# Reshaping a nanobody interface against a Nitrospira multidrug transporter

## The starting design

The target was a multidrug transporter from Nitrospira sp., possibly just one domain of it, and the binder was a nanobody. All structures and outcomes described here were predicted by computation, not measured in experiments.

Target sequence: MPKNIVVLIREDPQKSHRASEAIRIALGLSTGPNPLKIILIGHAKYLVTEEAYDLPDGEMLEKYLPVIQNLNIPVLLDREFQEKMSYDSEFSLQKLSNVEMAGIVADADRVLVF

Starting nanobody: QVQLQESGGGLVQAGGSLRLSCAVSGSILSIGGVDWYRQAPGKQRELVASLTDDGGTNYADSVKGRFTITRDNAKNTVYLQMNSLKPEDTAVYYCHALISLISSPGIDEYYWGQGTQVTVSS

The predicted pose of the binder on its target:
Amino acid sequence: MPKNIVVLIREDPQKSHRASEAIRIALGLSTGPNPLKIILIGHAKYLVTEEAYDLPDGEMLEKYLPVIQNLNIPVLLDREFQEKMSYDSEFSLQKLSNVEMAGIVADADRVLVF
Amino acid sequence: QVQLQESGGGLVQAGGSLRLSCAVSGSILSIGGVDWYRQAPGKQRELVASLTDDGGTNYADSVKGRFTITRDNAKNTVYLQMNSLKPEDTAVYYCHALISLISSPGIDEYYWGQGTQVTVSS
Repeated sequence: MPKNIVVLIREDPQKSHRASEAIRIALGLSTGPNPLKIILIGHAKYLVTEEAYDLPDGEMLEKYLPVIQNLNIPVLLDREFQEKMSYDSEFSLQKLSNVEMAGIVADADRVLVF
Repeated sequence: QVQLQESGGGLVQAGGSLRLSCAVSGSILSIGGVDWYRQAPGKQRELVASLTDDGGTNYADSVKGRFTITRDNAKNTVYLQMNSLKPEDTAVYYCHALISLISSPGIDEYYWGQGTQVTVSS
């Protein structure tokens, strides 16, 4: 029976390679039988902006982000973080409240946090 | 392997108190955020209390002022103090903890405990 997997990214891709590494790991997981969702918290949301390829790991992200877009992997954003960002509309984006996020996390079979 | 074990449940009269414990064992580096959920018969699992990595707390409206979540990092244990218990608090209570494994630094994962029954009689 397939397992629901959540990859939650809270590291800032401007300051850490872990947020970009989480993307690579999420894509690896997406090739299996299990449904996958990606949650982006705070500054992790830079990964899905129009300027994502200008991030320090932009070269790696150019390989992986288009695949996330083409597979329509759900990308869930926290609504509580105050910021102005130009999101890339090629992603399947959904903004969620803290309560909705808690529900998604509680319903998942695996939750990996970066 | 990581194991979360709840304890402290039982039968209590309305108005009474219980303290639940969630003990984490295994080759762990640290415990991050911890949540308590509950599930009454025929209902979906619902969030009751949250304790974040930085010590922030949140509570469901139905338990605010009556329940308190705390942790003891030296013992790898999280607690839920439940005061002024009501029959509608009857449920299986589960801990849900973010665990950093020694074997997998940099990747944390949430784990569930097995649950402990709380029954509040009128």

Residues are numbered sequentially along each chain, not by an antibody scheme.

The binder's third hypervariable loop, CDR3, lay along a target strand. Binder Asp108 and Tyr110 formed backbone-to-backbone hydrogen bonds with target Val113 and Val111, respectively, as paired strands do. Binder Leu98, Ile107 and Tyr110 covered the surrounding nonpolar surface, while binder Asp108 and Glu109 made salt bridges with target Arg10 and Arg110. From the binder's framework, Tyr37 and Trp112 rested against Ala106 in a target helix.

Each variant was made from, and compared with, the best design so far, called the parent sequence. All changes were in the binder.

## Leucine 98 to lysine, glycine 106 to glutamate, aspartate 108 to asparagine

The prediction for this variant showed affinity sharply down, with no reliable placement on the target. In the parent, binder Leu98 had touched target Val113, Asp108 had paired with target Arg10, and Gly106 had only grazed the surface. Lysine put a charge at a nonpolar contact, a plausible cost, but the three changes could not be separated.

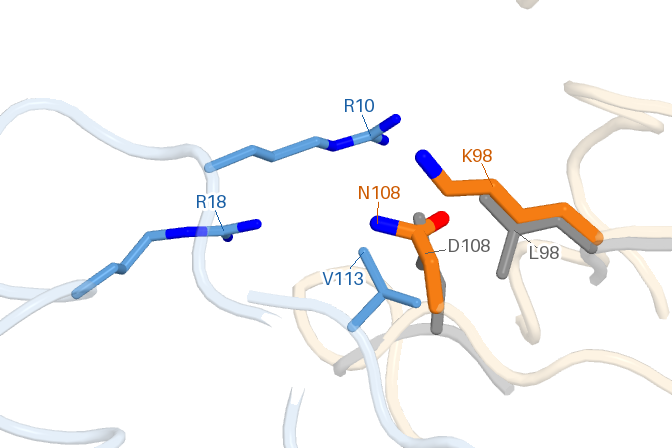
Aspartate 108 to asparagine and leucine 98 to lysine, overlaid on the parent's pose near target Arg10, Arg18 and Val113, with old side chains gray, new ones orange and target residues blue. Dashes in these pictures mark polar contacts in a single prediction; the text goes by what most predictions agree on, which may be fewer bonds.

## Leucine 98 to aspartate

Compared with the parent sequence, this binder showed a loss of predicted affinity and could not be placed confidently. Leucine had offered target Val113 a hydrocarbon surface. A carboxylate is costly to remove from water, and the valine side chain offers it no polar partner, which probably explained the loss.

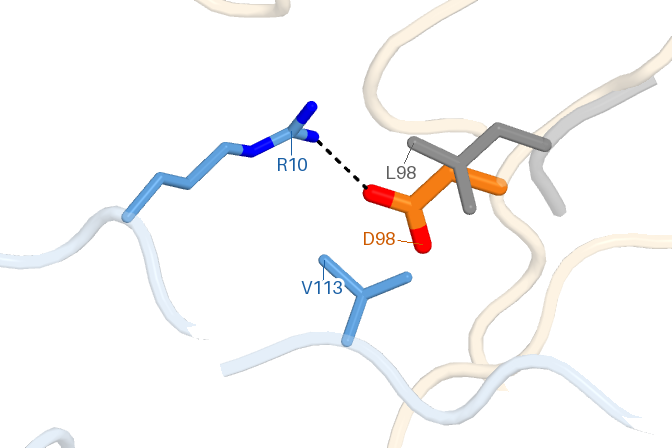
Leucine 98 to aspartate, with target Arg10 and Val113.

## Aspartate 108 to asparagine

This variant performed on par with the parent in the predictions and was not kept. The neutral amide gave up the salt bridge with target Arg10 but retained the backbone hydrogen bond to target Val113. The charge therefore seemed dispensable, and its removal alone was unlikely to explain the first variant's result.

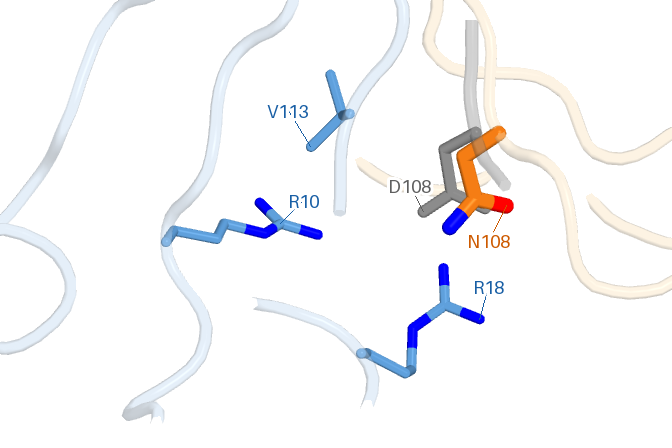
Aspartate 108 to asparagine, with target Arg10, Arg18 and Val113.

## Leucine 98 to tyrosine, tyrosine 110 to leucine

Against the parent, this pair was predicted to lose heavily on binding, and no dependable pose emerged. Both binder residues had touched target Val113, with Tyr110 also reaching target Val105 and Val111. Exchanging them may have crowded one site and underfilled the other: hydrophobic side chains also need the right shape.

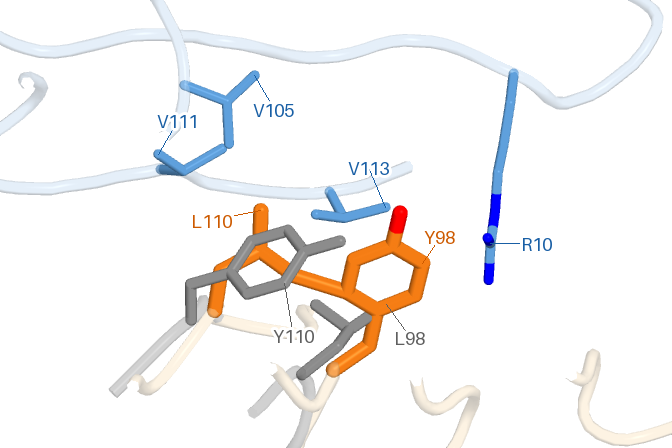
Tyrosine 110 to leucine and leucine 98 to tyrosine, with target Arg10, Val105, Val111 and Val113.

## Glutamate 109 to tryptophan

In the computation, this change appeared to compromise binding severely, leaving the complex's arrangement uncertain. Glutamate had lain against target Leu112 and Arg110 and formed a salt bridge with the arginine. Tryptophan could not supply that charge, and its bulky rings may have fitted poorly.

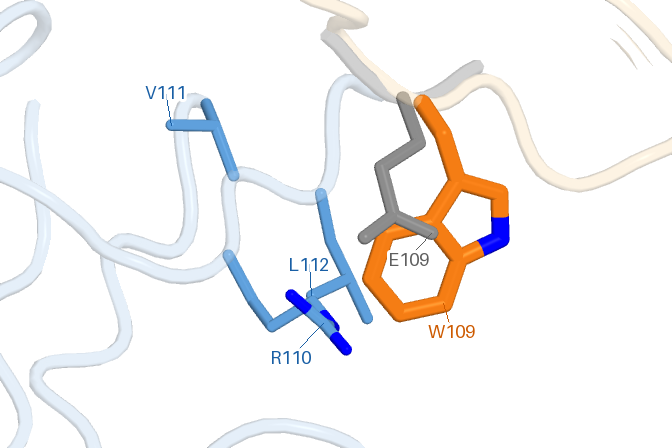
Glutamate 109 to tryptophan, with target Arg110, Val111 and Leu112.

## Glycine 106 to aspartate

Predicted affinity was essentially flat, so the parent stayed. Glycine had made only glancing contact with target Arg18, Val113 and Phe114. Aspartate hydrogen-bonded to Arg18 through the backbone but formed no salt bridge, suggesting that its charge added little.

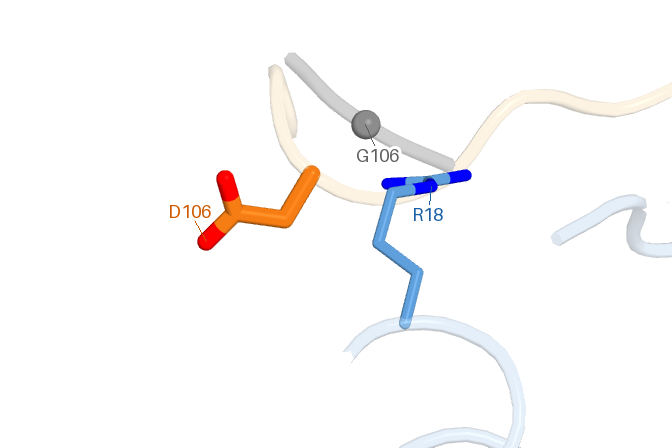
Glycine 106 to aspartate, with target Arg18.

## Aspartate 53 to asparagine, tyrosine 110 to histidine

The binder carrying these changes showed a large loss of predicted affinity and had no trustworthy pose. Binder Asp53, in CDR2, had only brushed target Arg10, whereas Tyr110 had covered the target's valine patch. Histidine's smaller, more polar ring was the likelier cause, although it was not tested alone.

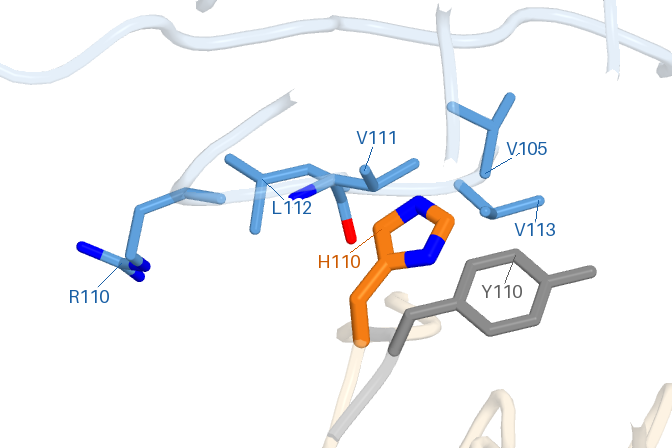
Tyrosine 110 to histidine, overlaid on the parent's pose near target Val105, Val111 and Val113.

## Isoleucine 107 to leucine, glutamate 109 to aspartate, tyrosine 110 to aspartate

This variant performed far worse than the parent in the predictions, and its position was unresolved. It reshaped the side chain touching target Leu112 and Phe114, shortened the acid reaching target Arg110, and put a charge against the target valines. Any of these could have contributed.

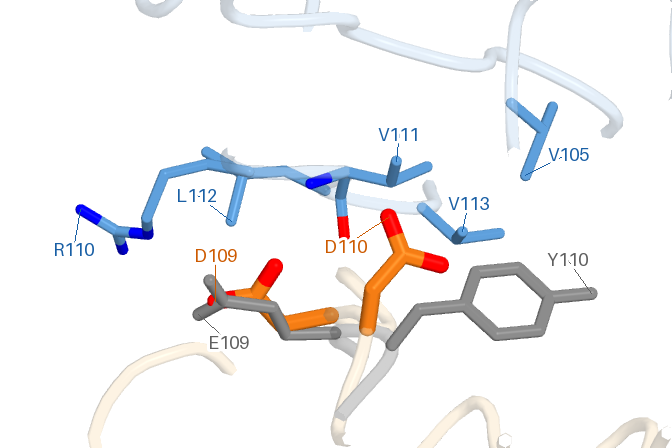
Tyrosine 110 and glutamate 109 each changed to aspartate, overlaid on the parent's pose near target Val105, Arg110, Val111, Leu112 and Val113.

## Tyrosine 110 to aspartate

This single change was predicted to lose to the parent on binding, again without a reliable pose. A small charged group replaced the ring that had covered target Val105, Val111 and Val113. Aspartate could in principle make the same backbone hydrogen bond, so the result pointed to the side chain's importance.

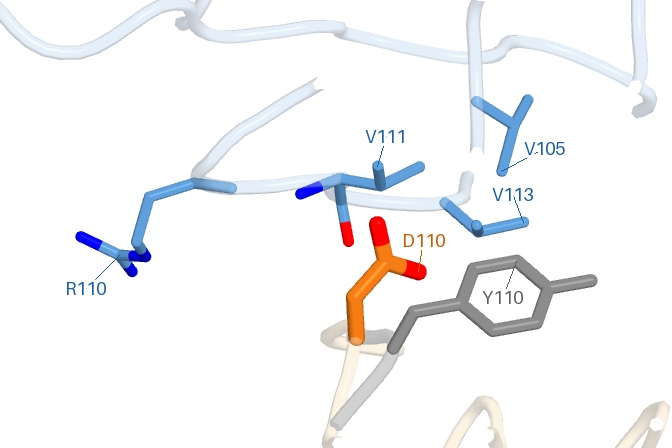
Tyrosine 110 to aspartate, overlaid on the parent's pose near target Val105, Arg110, Val111 and Val113.

## Isoleucine 107 to phenylalanine

In the model, this change appeared to boost binding, and the variant became the parent sequence. Phenylalanine touched target Leu112 and Phe114, as isoleucine had, but its broad ring probably covered them better. The binder's framework also gained contacts: Arg45 formed a salt bridge with target Asp107, and Trp112 hydrogen-bonded to the backbone of target Ala106. The whole nanobody may have settled more snugly.

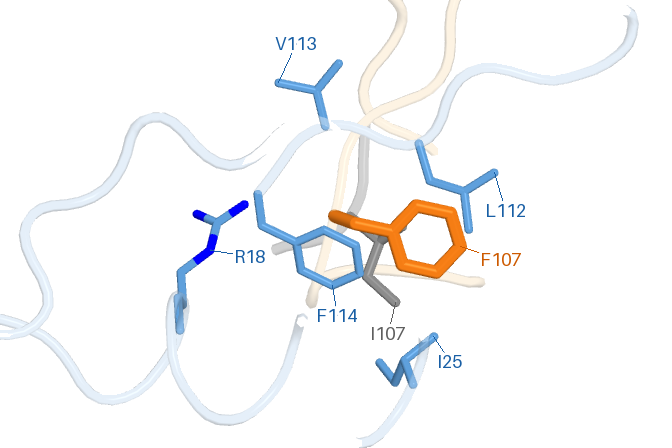
Isoleucine 107 to phenylalanine, with target Arg18, Ile25, Leu112, Val113 and Phe114.

## Leucine 29 to arginine, glycine 106 to isoleucine, tyrosine 110 to phenylalanine

Predicted affinity went up, and all three changes were carried forward. Binder Ile106 kept a backbone hydrogen bond to target Arg18, which glycine also made in this parent, and added nonpolar contact with target Phe114. Binder Phe110 preserved tyrosine's contacts, while position 29, in CDR1, made no lasting contact before or after. The added packing was a plausible explanation, but no change was isolated.

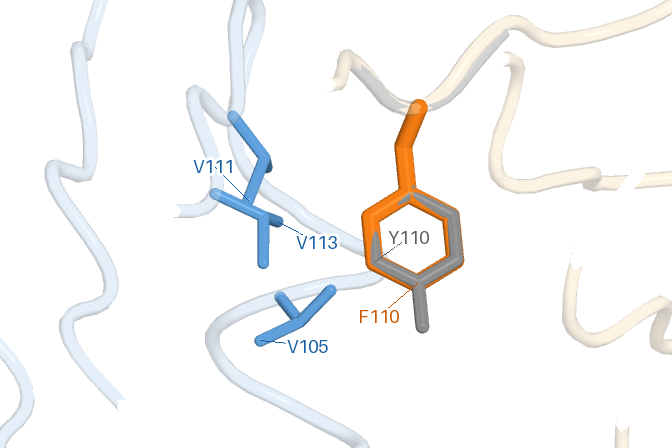
Tyrosine 110 to phenylalanine, with target Val105, Val111 and Val113.

## Phenylalanine 107 to methionine, glutamate 109 to aspartate, phenylalanine 110 to arginine

Relative to the new parent, this binder showed a steep loss of predicted affinity and could not be positioned with confidence. It lacked the rings that had met target Leu112, Phe114 and the valine patch, and its acid facing target Arg110 was shorter. Arginine seemed especially ill suited to the valines, though the cost could not be apportioned.

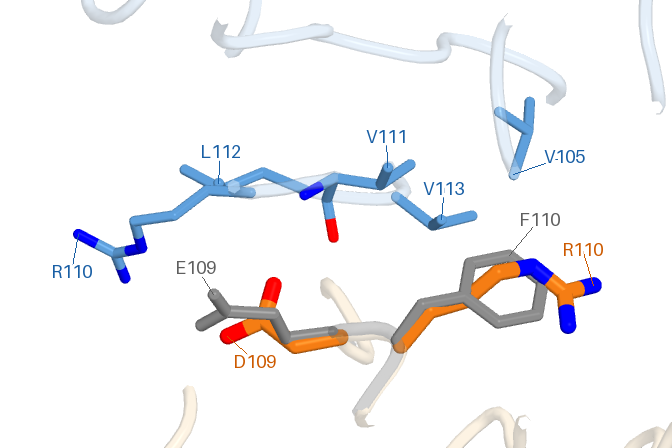
Phenylalanine 110 to arginine and glutamate 109 to aspartate, overlaid on the parent's pose near target Val105, Arg110, Val111, Leu112 and Val113.

## Aspartate 108 to asparagine, phenylalanine 110 to leucine

This variant was predicted to perform far worse than the parent. Both backbone hydrogen bonds survived, but binder Asn108 lost the salt bridge with target Arg10. Binder Leu110 touched target Val111 and Val113 without reaching Val105, and binder Tyr37 lost contact with target Ala106. Because asparagine alone had been neutral in an earlier parent, the missing ring was the stronger suspect.

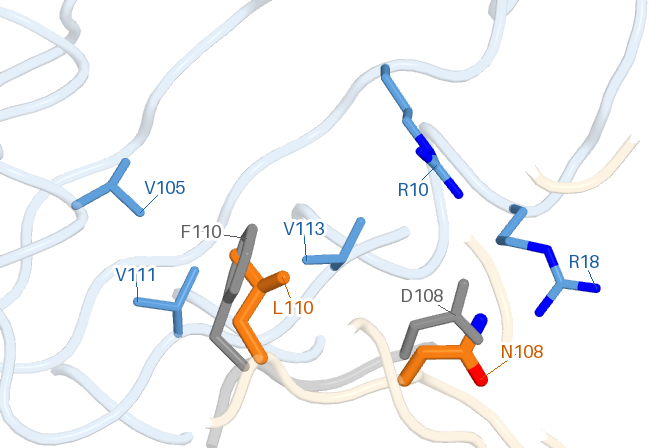
Phenylalanine 110 to leucine and aspartate 108 to asparagine, with target Arg10, Arg18, Val105, Val111 and Val113.

## Phenylalanine 107 to leucine

Against the parent, this change was expected to lose on binding. Leucine still touched target Phe114 but no longer met target Leu112. Since isoleucine had reached both and still trailed phenylalanine, the site seemed to reward a broad side chain that covered both well.

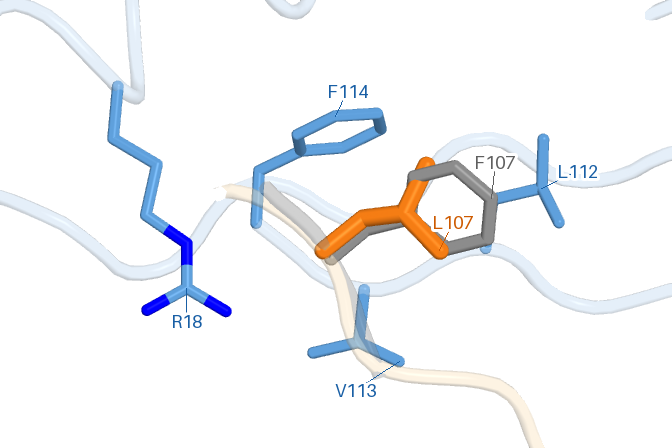
Phenylalanine 107 to leucine, with target Arg18, Leu112, Val113 and Phe114.

## Leucine 101 to alanine, phenylalanine 110 to tyrosine

These changes appeared to improve predicted binding, and both entered the parent sequence. Binder position 101, in CDR3, had no persistent target contact in either form. The restored tyrosine kept phenylalanine's contacts with the target valines and its backbone bond to Val111. The contacts did not explain the gain.

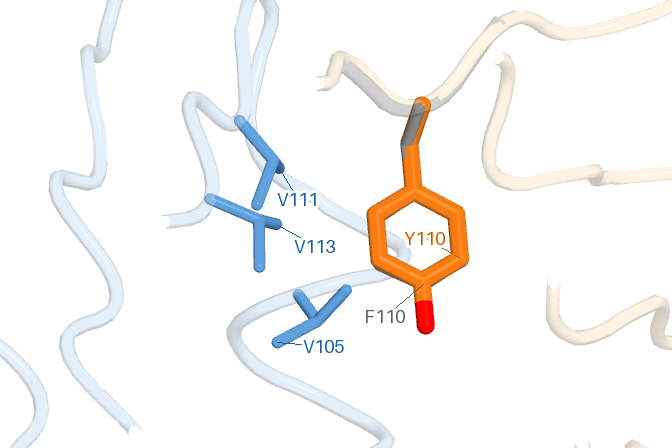
Phenylalanine 110 to tyrosine, with target Val105, Val111 and Val113.

## Histidine 96 to valine, tyrosine 110 to aspartate

Computed affinity fell sharply, and no credible pose was found. Binder His96 and Tyr110 had both rested against target Val105, so both rings were removed from that contact. Aspartate 110 had already been unfavorable alone in an earlier parent, leaving the effect of valine 96 uncertain.

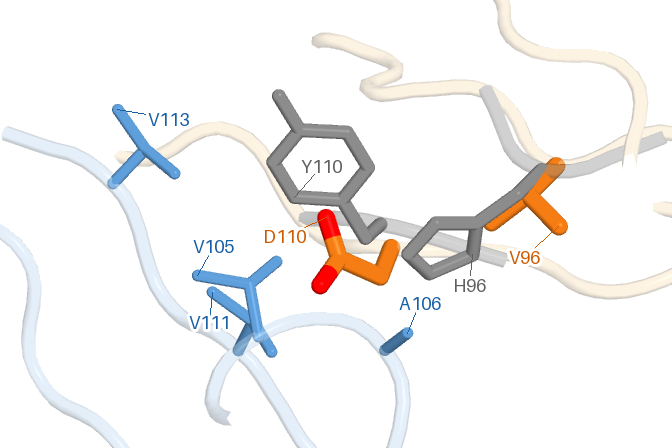
Tyrosine 110 to aspartate and histidine 96 to valine, overlaid on the parent's pose near target Val105, Ala106, Val111 and Val113.

## Glutamate 109 to valine

The binder carrying this change showed a large loss of predicted affinity. Valine only skimmed target Val111, giving up the salt bridge with target Arg110 and the contact with target Leu112. Binder Trp112 also lost its hydrogen bond to target Ala106. With both tryptophan and valine disfavored, glutamate's combination of reach and charge seemed to matter.

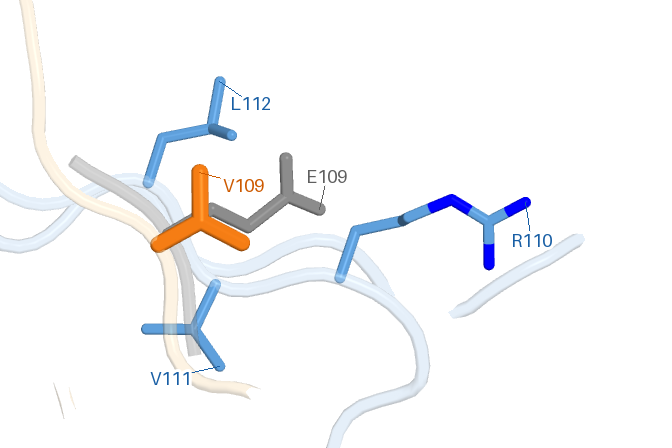
Glutamate 109 to valine, with target Arg110, Val111 and Leu112.

## The resulting design

The best design carried four changes: leucine 29 to arginine, leucine 101 to alanine, glycine 106 to isoleucine and isoleucine 107 to phenylalanine. Its predicted binding was far better than the starting design's, and its interface was modelled confidently. Target Arg10 now formed its salt bridge with binder Asp53 instead of Asp108.

Final nanobody: QVQLQESGGGLVQAGGSLRLSCAVSGSIRSIGGVDWYRQAPGKQRELVASLTDDGGTNYADSVKGRFTITRDNAKNTVYLQMNSLKPEDTAVYYCHALISAISSPIFDEYYWGQGTQVTVSS

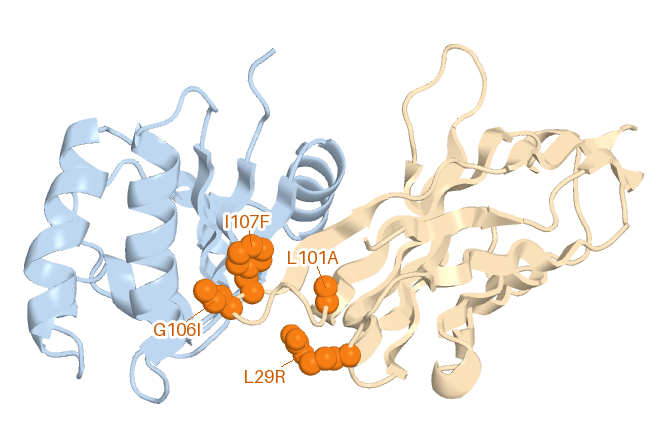
The final complex, with the target pale blue, the binder pale orange and side chains differing from the start as orange spheres.

## What this target wants from a binder

The predictions favored a CDR3 paired with the target strand through the backbones of binder positions 108 and 110. They favored tyrosine or phenylalanine at binder 110 over target Val105, Val111 and Val113, phenylalanine at 107 against target Leu112 and Phe114, glutamate at 109 facing target Arg110, and leucine at 98 beside target Val113. Binder Tyr37, Arg45, His96 and Trp112 supported the interface around target Val105, Ala106 and Asp107, though none was varied alone.

Binder position 106 tolerated glycine, aspartate or isoleucine, and 108 tolerated losing its charge. The predictions argued against charges facing the target valines, leucine at binder 107, and uncharged replacements for binder Glu109. Every variant without a six-membered aromatic ring at binder 110 was predicted to bind less well.